Q: How does a binder grip a site where greasy methionines sit among positively charged arginines and lysines, many of them on loops? That is the problem posed by this target, a TfoX/Sxy family protein from a Chloroflexota bacterium.

The target sequence is: MDRPSVSEAARRAYDTIADRLVADGAARGQMMGMPTLYIGGKAFVGLFGDAMVFKLDGDAHTDALGLPGAALFDPSGRGRPMKAWVQVPLQAASGWPQLADEALLTARTSPASRSSRATR

The starting minibinder, 76 residues long, is: SKEEEVERYLRIIAGGFGGRNPFQIAQEVYDRFPNEEIEERFRQELVESIMKKYGFSRKQAEKDVKTMFDMIEEDQ

Co-folded model of the target and the binder:
């Protein structure tokens, strides 16, 4: 009797999305064991526990934050969230495919214009 | 002193992150130590410790460390 755990359900939904985005030019990878998608060498989507995280801007960012259980991605758990990254839990996974498409669009329209680290 | 804090963080990293995840360490050192030469020391130590703790290849550990700092930097 194989009934998927919550993590297995989240991973399966992520993998379906990842396959589609890789067919559209993204690359699969990981970051510290977190499954992660890259475009142009830059991370833009990931699977964090049983939630997906999306790098977004504009209306997509606002809309994602409005989903049930959504919050800014805080990988440390110490109140230093990533401003551009929205964590969307499995309970709102019906929204994941569209958010992934929007994250890919965001990543493609934000050229890699990083000059140096001296901006801090 | 600043150098004492740098050495403390290097020891935390070398010892397996002191109960923090590597992303947390990257955020903390990025926030506290804006000097690029100091940051490079932390990046190198993170690579070694990730290889040691998680069994990653050097290439994968280097990519992970780069990705963490890129994400932090791009997020301002």

A: In general, it has to bury the nonpolar groups without stranding the charged ones. Every structure and binding effect discussed here is predicted by a model, and none is an experimental finding.

At the start, the binder's Pro22, Ile50, Tyr54 and Phe56 surround target Met32, while its Phe23 lies against target Met31, Pro75 and Met82. Its second helix runs past target Arg78 and Arg80, and its fourth reaches target Lys42, Lys55 and Lys83. Each mutant is built from the baseline, the best binder so far, and compared with it.

Q: What comes of changing the binder's Leu10 to Lys and Gln24 to Glu?

A: Predicted binding is stronger, and this mutant becomes the baseline. Gln24, in the second helix, rests against target Ser76 and Arg78. Glutamate has the same reach, keeps those contacts and adds a salt bridge to Arg78. That is the likely benefit, since position 10 stays off the target, but neither replacement is tested alone.

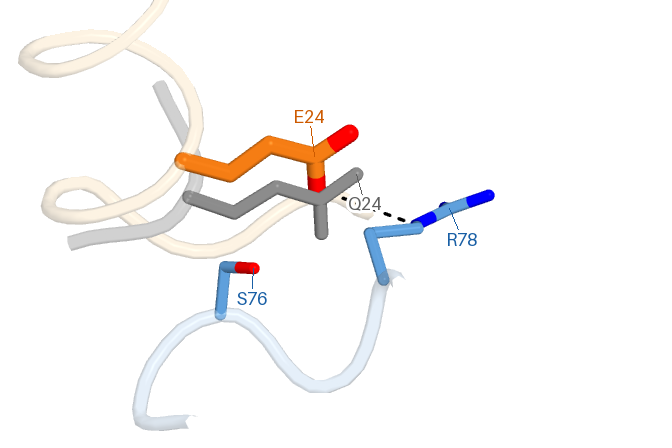
Gln24 to Glu beside target Ser76 and Arg78, with the old side chain gray, the new one orange and target residues blue. Dashes in these pictures mark polar contacts in a single prediction; the text follows the consensus of the predictions, so the two can differ.

Q: What about Gln27 to Leu, Glu37 to Asp and Tyr54 to Leu?

A: This is a much poorer predicted binder. Gln27, in the second helix, hydrogen bonds to target Ser76 and the backbone of Arg80. Leucine touches target Pro75 and Arg80 but cannot make those bonds, a plausible cost, and the binder shifts position. Leu54 still meets target Met32, and position 37 makes no lasting contact.

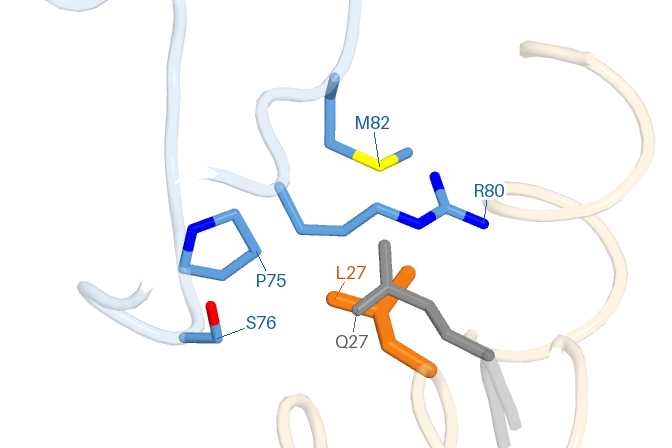
Gln27 to Leu, with target Pro75, Ser76, Arg80 and Met82.

Q: And Arg20 to Phe with Glu28 to Ile?

A: The predicted effect is negative. The binder's loop residue Arg20 only grazes target Arg78, and phenylalanine finds no regular partner. Position 28 brushes target Arg80 either way. The harm may be indirect, as binder Gln27 loses its bond to target Ser76 and binder Asp31 its salt bridge to target Arg80.

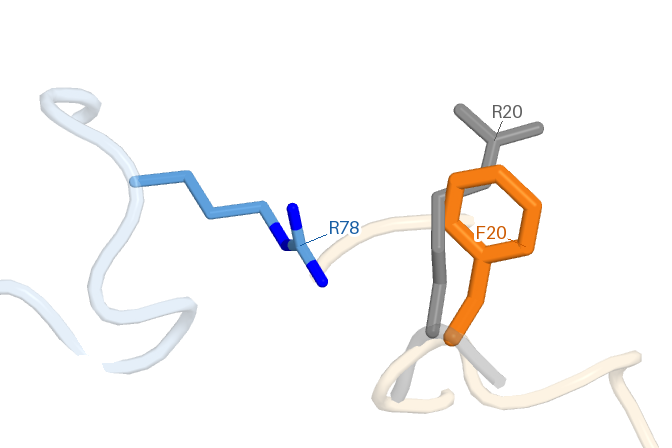
Arg20 to Phe near target Arg78.

Q: How do Gln27 to Val and Asp64 to Phe fare?

A: Predicted binding is far weaker. The mutant cannot be placed reliably on the target, so only the old contacts offer clues. Asp64, in the fourth helix, fits against target Met31 and Met32 and hydrogen bonds to the latter's backbone. A bulky ring may not fit there, and neither new side chain can hydrogen bond.

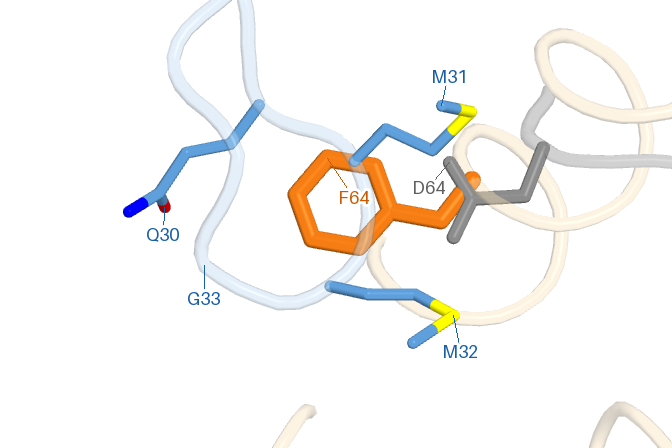
Asp64 to Phe, with target Gln30, Met31, Met32 and Gly33.

Q: Suppose the replacements are Glu24 to Asp, Met68 to Phe and Asp75 to Leu?

A: The predicted effect is strongly negative, and no dependable bound arrangement emerges. Aspartate keeps the charge at 24 but may fall short of target Arg78. Leucine removes the carboxylate from Asp75, which lies against target Met82 and bonds with Lys83, while phenylalanine adds bulk near target Met31 and Met32. Any of these could contribute.

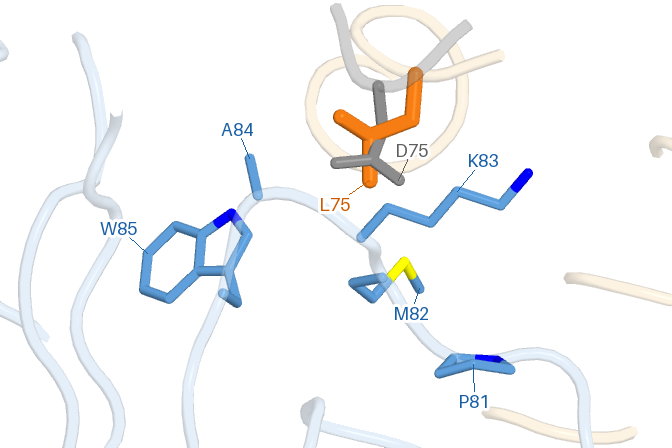
Asp75 to Leu beside the target stretch from Pro81 to Trp85.

Q: What happens with Asn21 to His, Phe56 to Leu and Glu74 to Ala?

A: The mutant is a far poorer predicted binder. In the binder's loops, Asn21 bonds to the backbone of target Pro75 and Ser76, and Phe56 covers target Met32. In its fourth helix, Glu74 pairs with target Lys42 and Lys55. All these contacts vanish and the binder moves, so the loss cannot be assigned to one replacement.

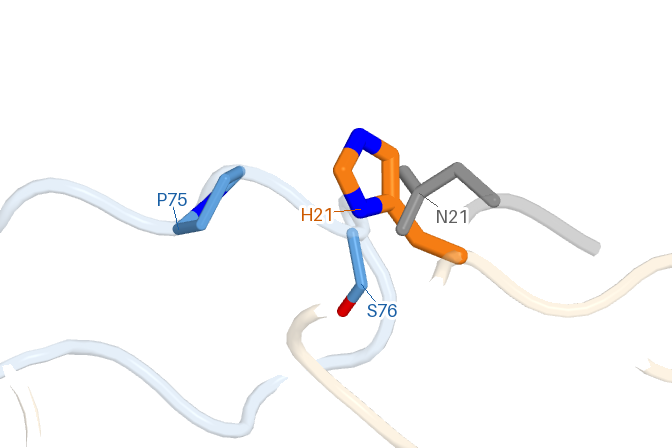
Asn21 to His, with target Pro75 and Ser76.

Q: What of Glu24 to Arg, Glu37 to Asp and Ile72 to Gln?

A: Predicted binding is much weaker. Arg24 still lies against target Ser76 and Arg78, but the salt bridge gives way to neighbouring positive charges. Repulsion would fit the earlier gain with glutamate. Position 37 remains off the interface, though Gln72 now leans on target Met82 and may also matter.

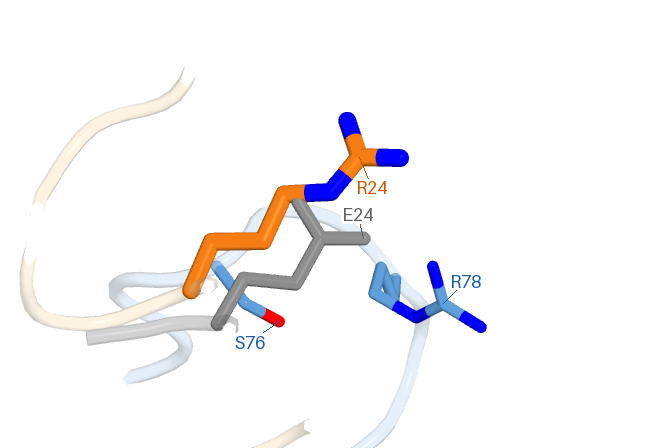
Glu24 to Arg beside target Ser76 and Arg78.

Q: And Phe33 to Met, Ile72 to Tyr and Glu73 to Phe?

A: Their predicted effect is large and negative. The original residues only skim the target: Phe33 at its Arg120, Ile72 at its Met82, and Glu73 at its Ser115 and Arg117. Adjacent rings might crowd the fourth helix, but the mutant's placement is too uncertain to show a cause.

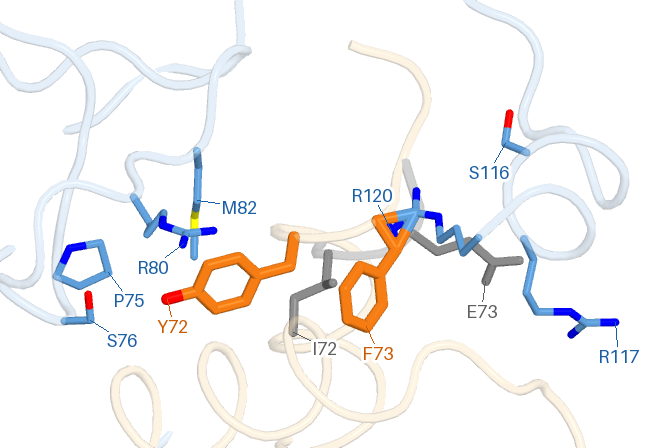
Ile72 to Tyr and Glu73 to Phe, with target residues including Met82, Arg117 and Arg120.

Q: How about Arg20 to Leu with Pro22 to Glu?

A: That gives a much poorer predicted binder. Pro22 begins the second helix and helps enclose target Met32. Glutamate still touches that methionine, but a charge probably suits such greasy surroundings badly. Binder Phe56 also lets go of it, and binder Phe23 leaves target Met82. Position 20 remains marginal.

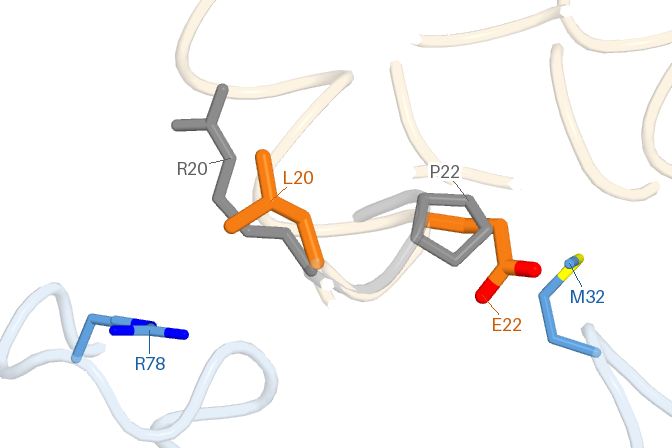
Pro22 to Glu and Arg20 to Leu, with target Met32 and Arg78.

Q: What do Gln27 to Asn and Asp70 to Tyr do?

A: They make predicted binding far weaker. Asparagine hydrogen bonds to target Arg80, but no longer to its backbone or to Ser76, suggesting that the shorter amide cannot reach. Tyr70 stays against target Lys42 without offering a negative charge, and binder Glu74 loses its salt bridge to that lysine.

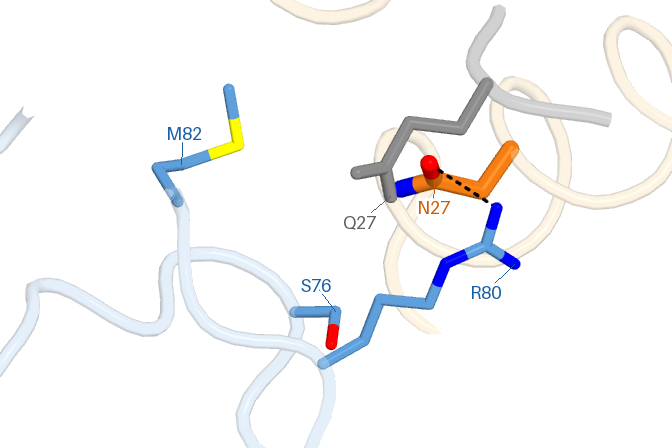
Gln27 to Asn, with target Ser76, Arg80 and Met82.

Q: And Glu36 to His with Glu74 to Arg?

A: The predicted effect is strongly negative. Glu74 forms salt bridges with target Lys42 and Lys55, whereas arginine brings its own positive charge close to them. That reversal probably matters more than losing the faint contact between binder Glu36 and target Arg117. Binder Gln27 also loses its bond to target Ser76.

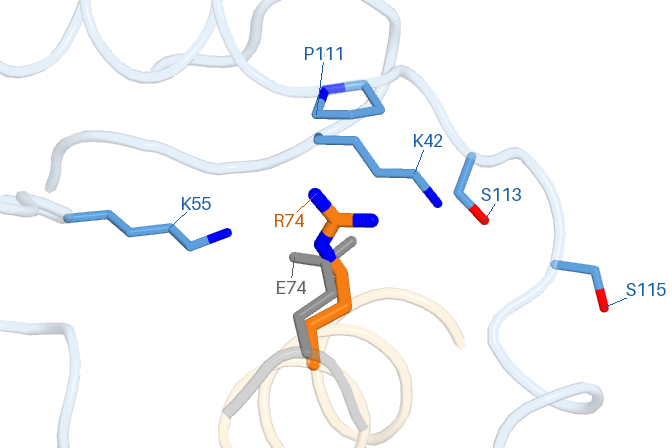
Glu74 to Arg, with target residues including Lys42 and Lys55.

Q: What follows from Glu39 to Asp and Ile72 to Leu?

A: Predicted binding is much weaker, although both replacements are conservative. Glu39, in the third helix, pairs with target Arg117 and Arg120, and the shorter aspartate holds neither. Leu72 sits more firmly on target Met82, while the backbone of binder Asp75 loses its bond to target Lys83. Either lost reach or altered packing could be responsible.

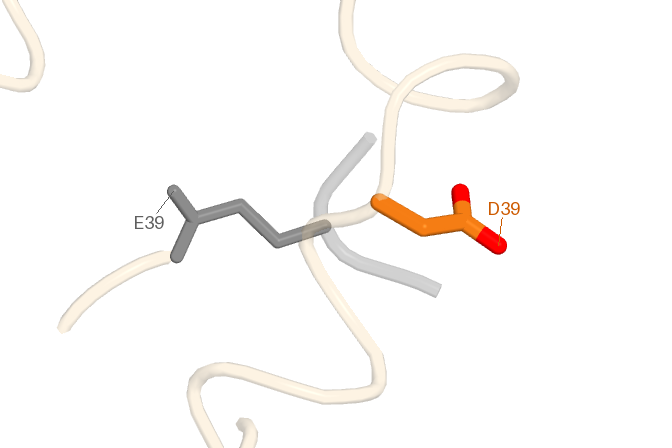
Glu39 to Asp, with the old binder laid onto the new pose and no target residue near enough to draw.

Q: How do Glu28 to Met, Asp31 to Glu and Glu37 to Gln compare?

A: This is a poorer predicted binder. Glu31 keeps the salt bridge to target Arg80, position 28 loses only a glancing contact with it, and position 37 has no partner. The contacts do not explain the result well, though the binder does lose negative charge.

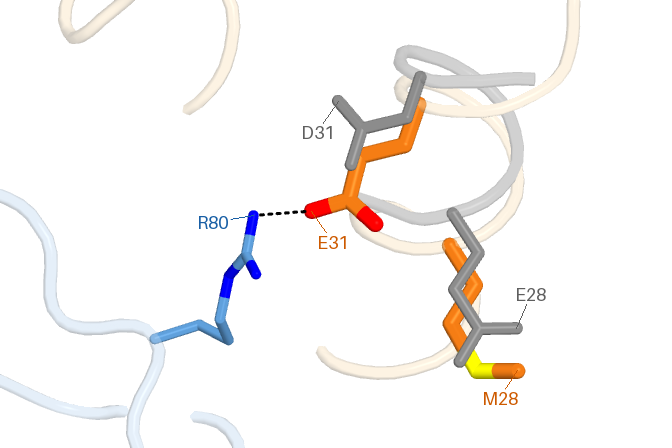
Asp31 to Glu and Glu28 to Met near target Arg80.

Q: What about Gln27 to Tyr, Pro34 to Asp and Glu36 to Gln?

A: Predicted binding is weaker. Tyrosine lies against target Arg80 and Met82, but this packing may not repay the loss of glutamine's hydrogen bonds. Binder loop position 34 also gives up a backbone bond to target Arg120, and position 36 its light touch on target Arg117.

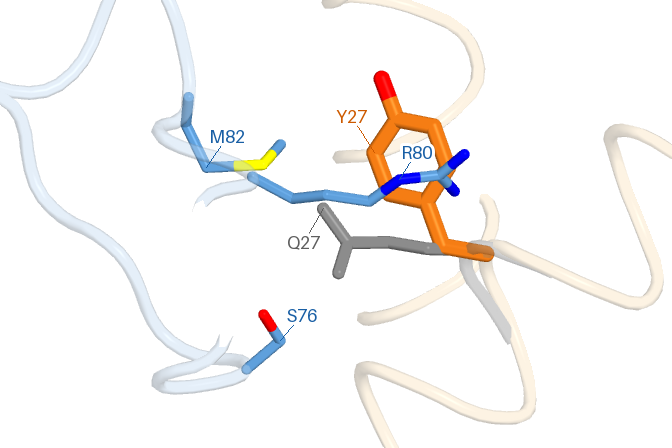
Gln27 to Tyr, with target Ser76, Arg80 and Met82.

Q: And Phe33 to Tyr with Glu39 to Gly?

A: Here the predicted effect is negative. Glycine has no side chain to pair with target Arg117 and Arg120, and it may loosen the third helix. Tyr33 loses a marginal contact with target Arg120. Binder Gln27 also loses its hydrogen bonds, and a new salt bridge from binder Asp75 to target Lys83 apparently does not compensate.

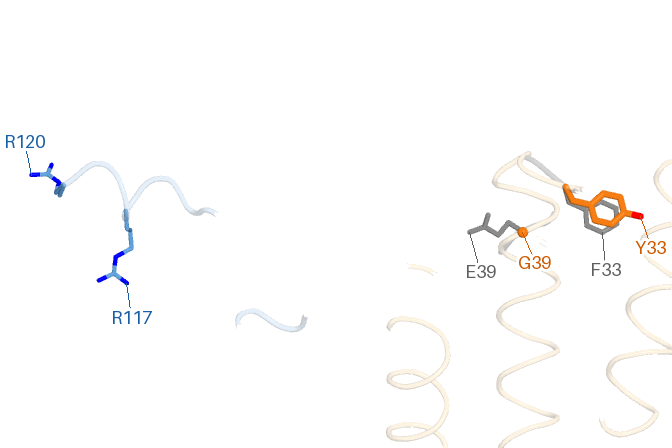
Glu39 to Gly and Phe33 to Tyr, with target Arg117 and Arg120.

Q: What is the result of Phe23 to Tyr, Tyr30 to Pro and Glu39 to Gln?

A: A far poorer predicted binder, with no trustworthy placement on the target. Tyrosine adds a hydroxyl where Phe23 meets the target's nonpolar Met31, Pro75 and Met82. Proline removes a ring that touches target Arg120 and may distort the second helix, while Gln39 cannot form salt bridges. Their effects cannot be separated.

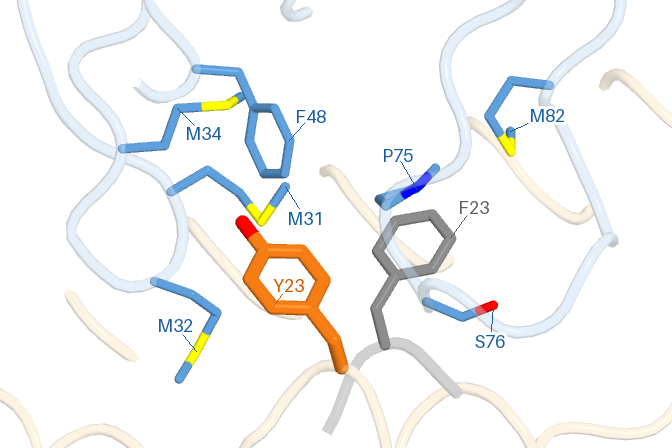
Phe23 to Tyr, with the mutant laid onto the earlier pose, among target residues including Met31, Pro75 and Met82.

Q: How do Asn21 to Asp and Met71 to Leu turn out?

A: Predicted binding is much weaker. Leu71, in the fourth helix, preserves contact with target Met82 and Trp85. Asp21, however, loses the bonds to the backbone of target Pro75 and Ser76, and binder Gln27 loses its hydrogen bonds too. As histidine also fails to keep the bonds at 21, both the shape and the donor group of asparagine probably matter.

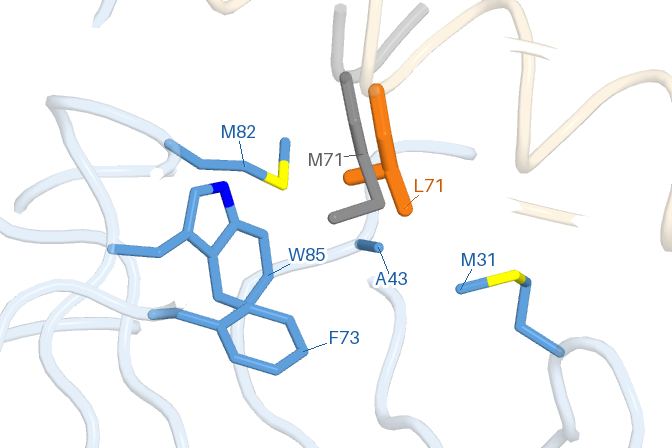
Met71 to Leu, with target Met31, Ala43, Phe73, Met82 and Trp85.

Q: What of Arg20 to His, Asp31 to Met and Phe56 to Tyr?

A: The predicted effect is negative. Met31 in the binder drops the salt bridge to target Arg80, although binder Glu28 picks one up. Tyr56 trades contact with target Met32 for hydrogen bonds to target Gln30 and the backbone of Gly33, perhaps a poor exchange. Position 20 still just grazes target Arg78.

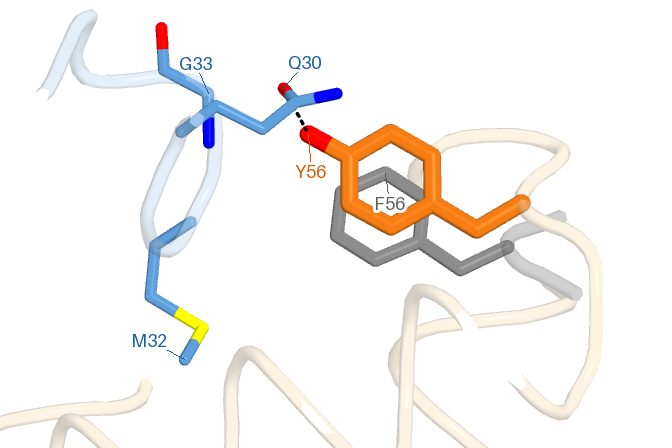
Phe56 to Tyr, with target Gln30, Met32 and Gly33.

Q: And Asn35 to Asp, Arg41 to Ile and Glu62 to Arg?

A: This is a better predicted binder, and it becomes the baseline. The positions lie in a loop, the third helix and the fourth helix, and none holds the target before or after. Binder Asp75 gains a salt bridge to target Lys83. An indirect effect on shape or charge distribution is possible, but the contacts do not reveal which replacement helps.

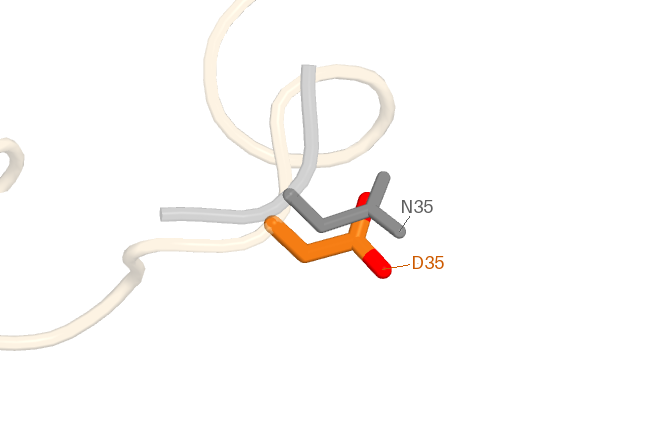
Asn35 to Asp, with no target residue near enough to draw.

Q: Which design is best overall?

A: That one, a far better predicted binder than the start, with a confidently modelled interface. It carries Leu10 to Lys, Gln24 to Glu, Asn35 to Asp, Arg41 to Ile and Glu62 to Arg.

Its sequence is: SKEEEVERYKRIIAGGFGGRNPFEIAQEVYDRFPDEEIEEIFRQELVESIMKKYGFSRKQARKDVKTMFDMIEEDQ

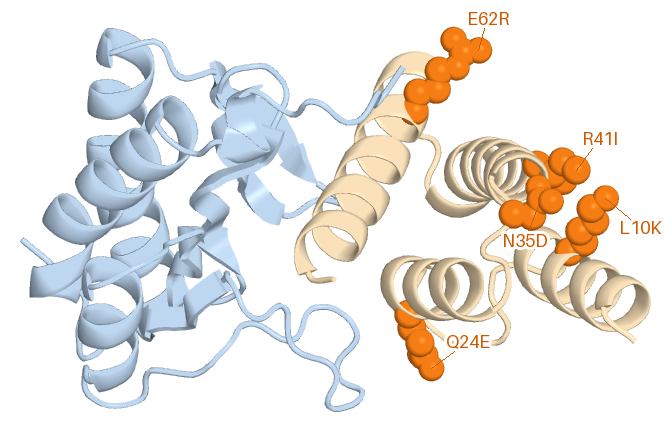
The whole final complex, with the target pale blue, the binder pale orange and side chains that differ from the start as orange spheres.

Q: So what does this target want from a binder?

A: Every mutant combines replacements, so the preferences of single positions are inferences. The predictions favor nonpolar cover for the methionines: binder Pro22, Ile50, Tyr54 and Phe56 around target Met32, binder Phe23 on target Pro75 and Met82, and binder Met71 against target Phe73, Met82 and Trp85.

They also favor polar side chains sized to reach the target's backbone, namely Asn21, Gln27 and Asp64. Acids on the binder face the target's positive charges: Glu24 meets Arg78, Asp31 meets Arg80, Glu74 meets Lys42 and Lys55, and Asp75 meets Lys83. Mutants that replace binder Glu39 all fare worse, though its salt bridges are not among the final design's main contacts.

The predictions disfavor positive charge at binder positions 24 and 74, an acid at 22, and swapping hydrogen-bonding groups for greasy ones. They also argue against treating a shorter side chain as equivalent, since the same chemistry with less reach can miss its partner.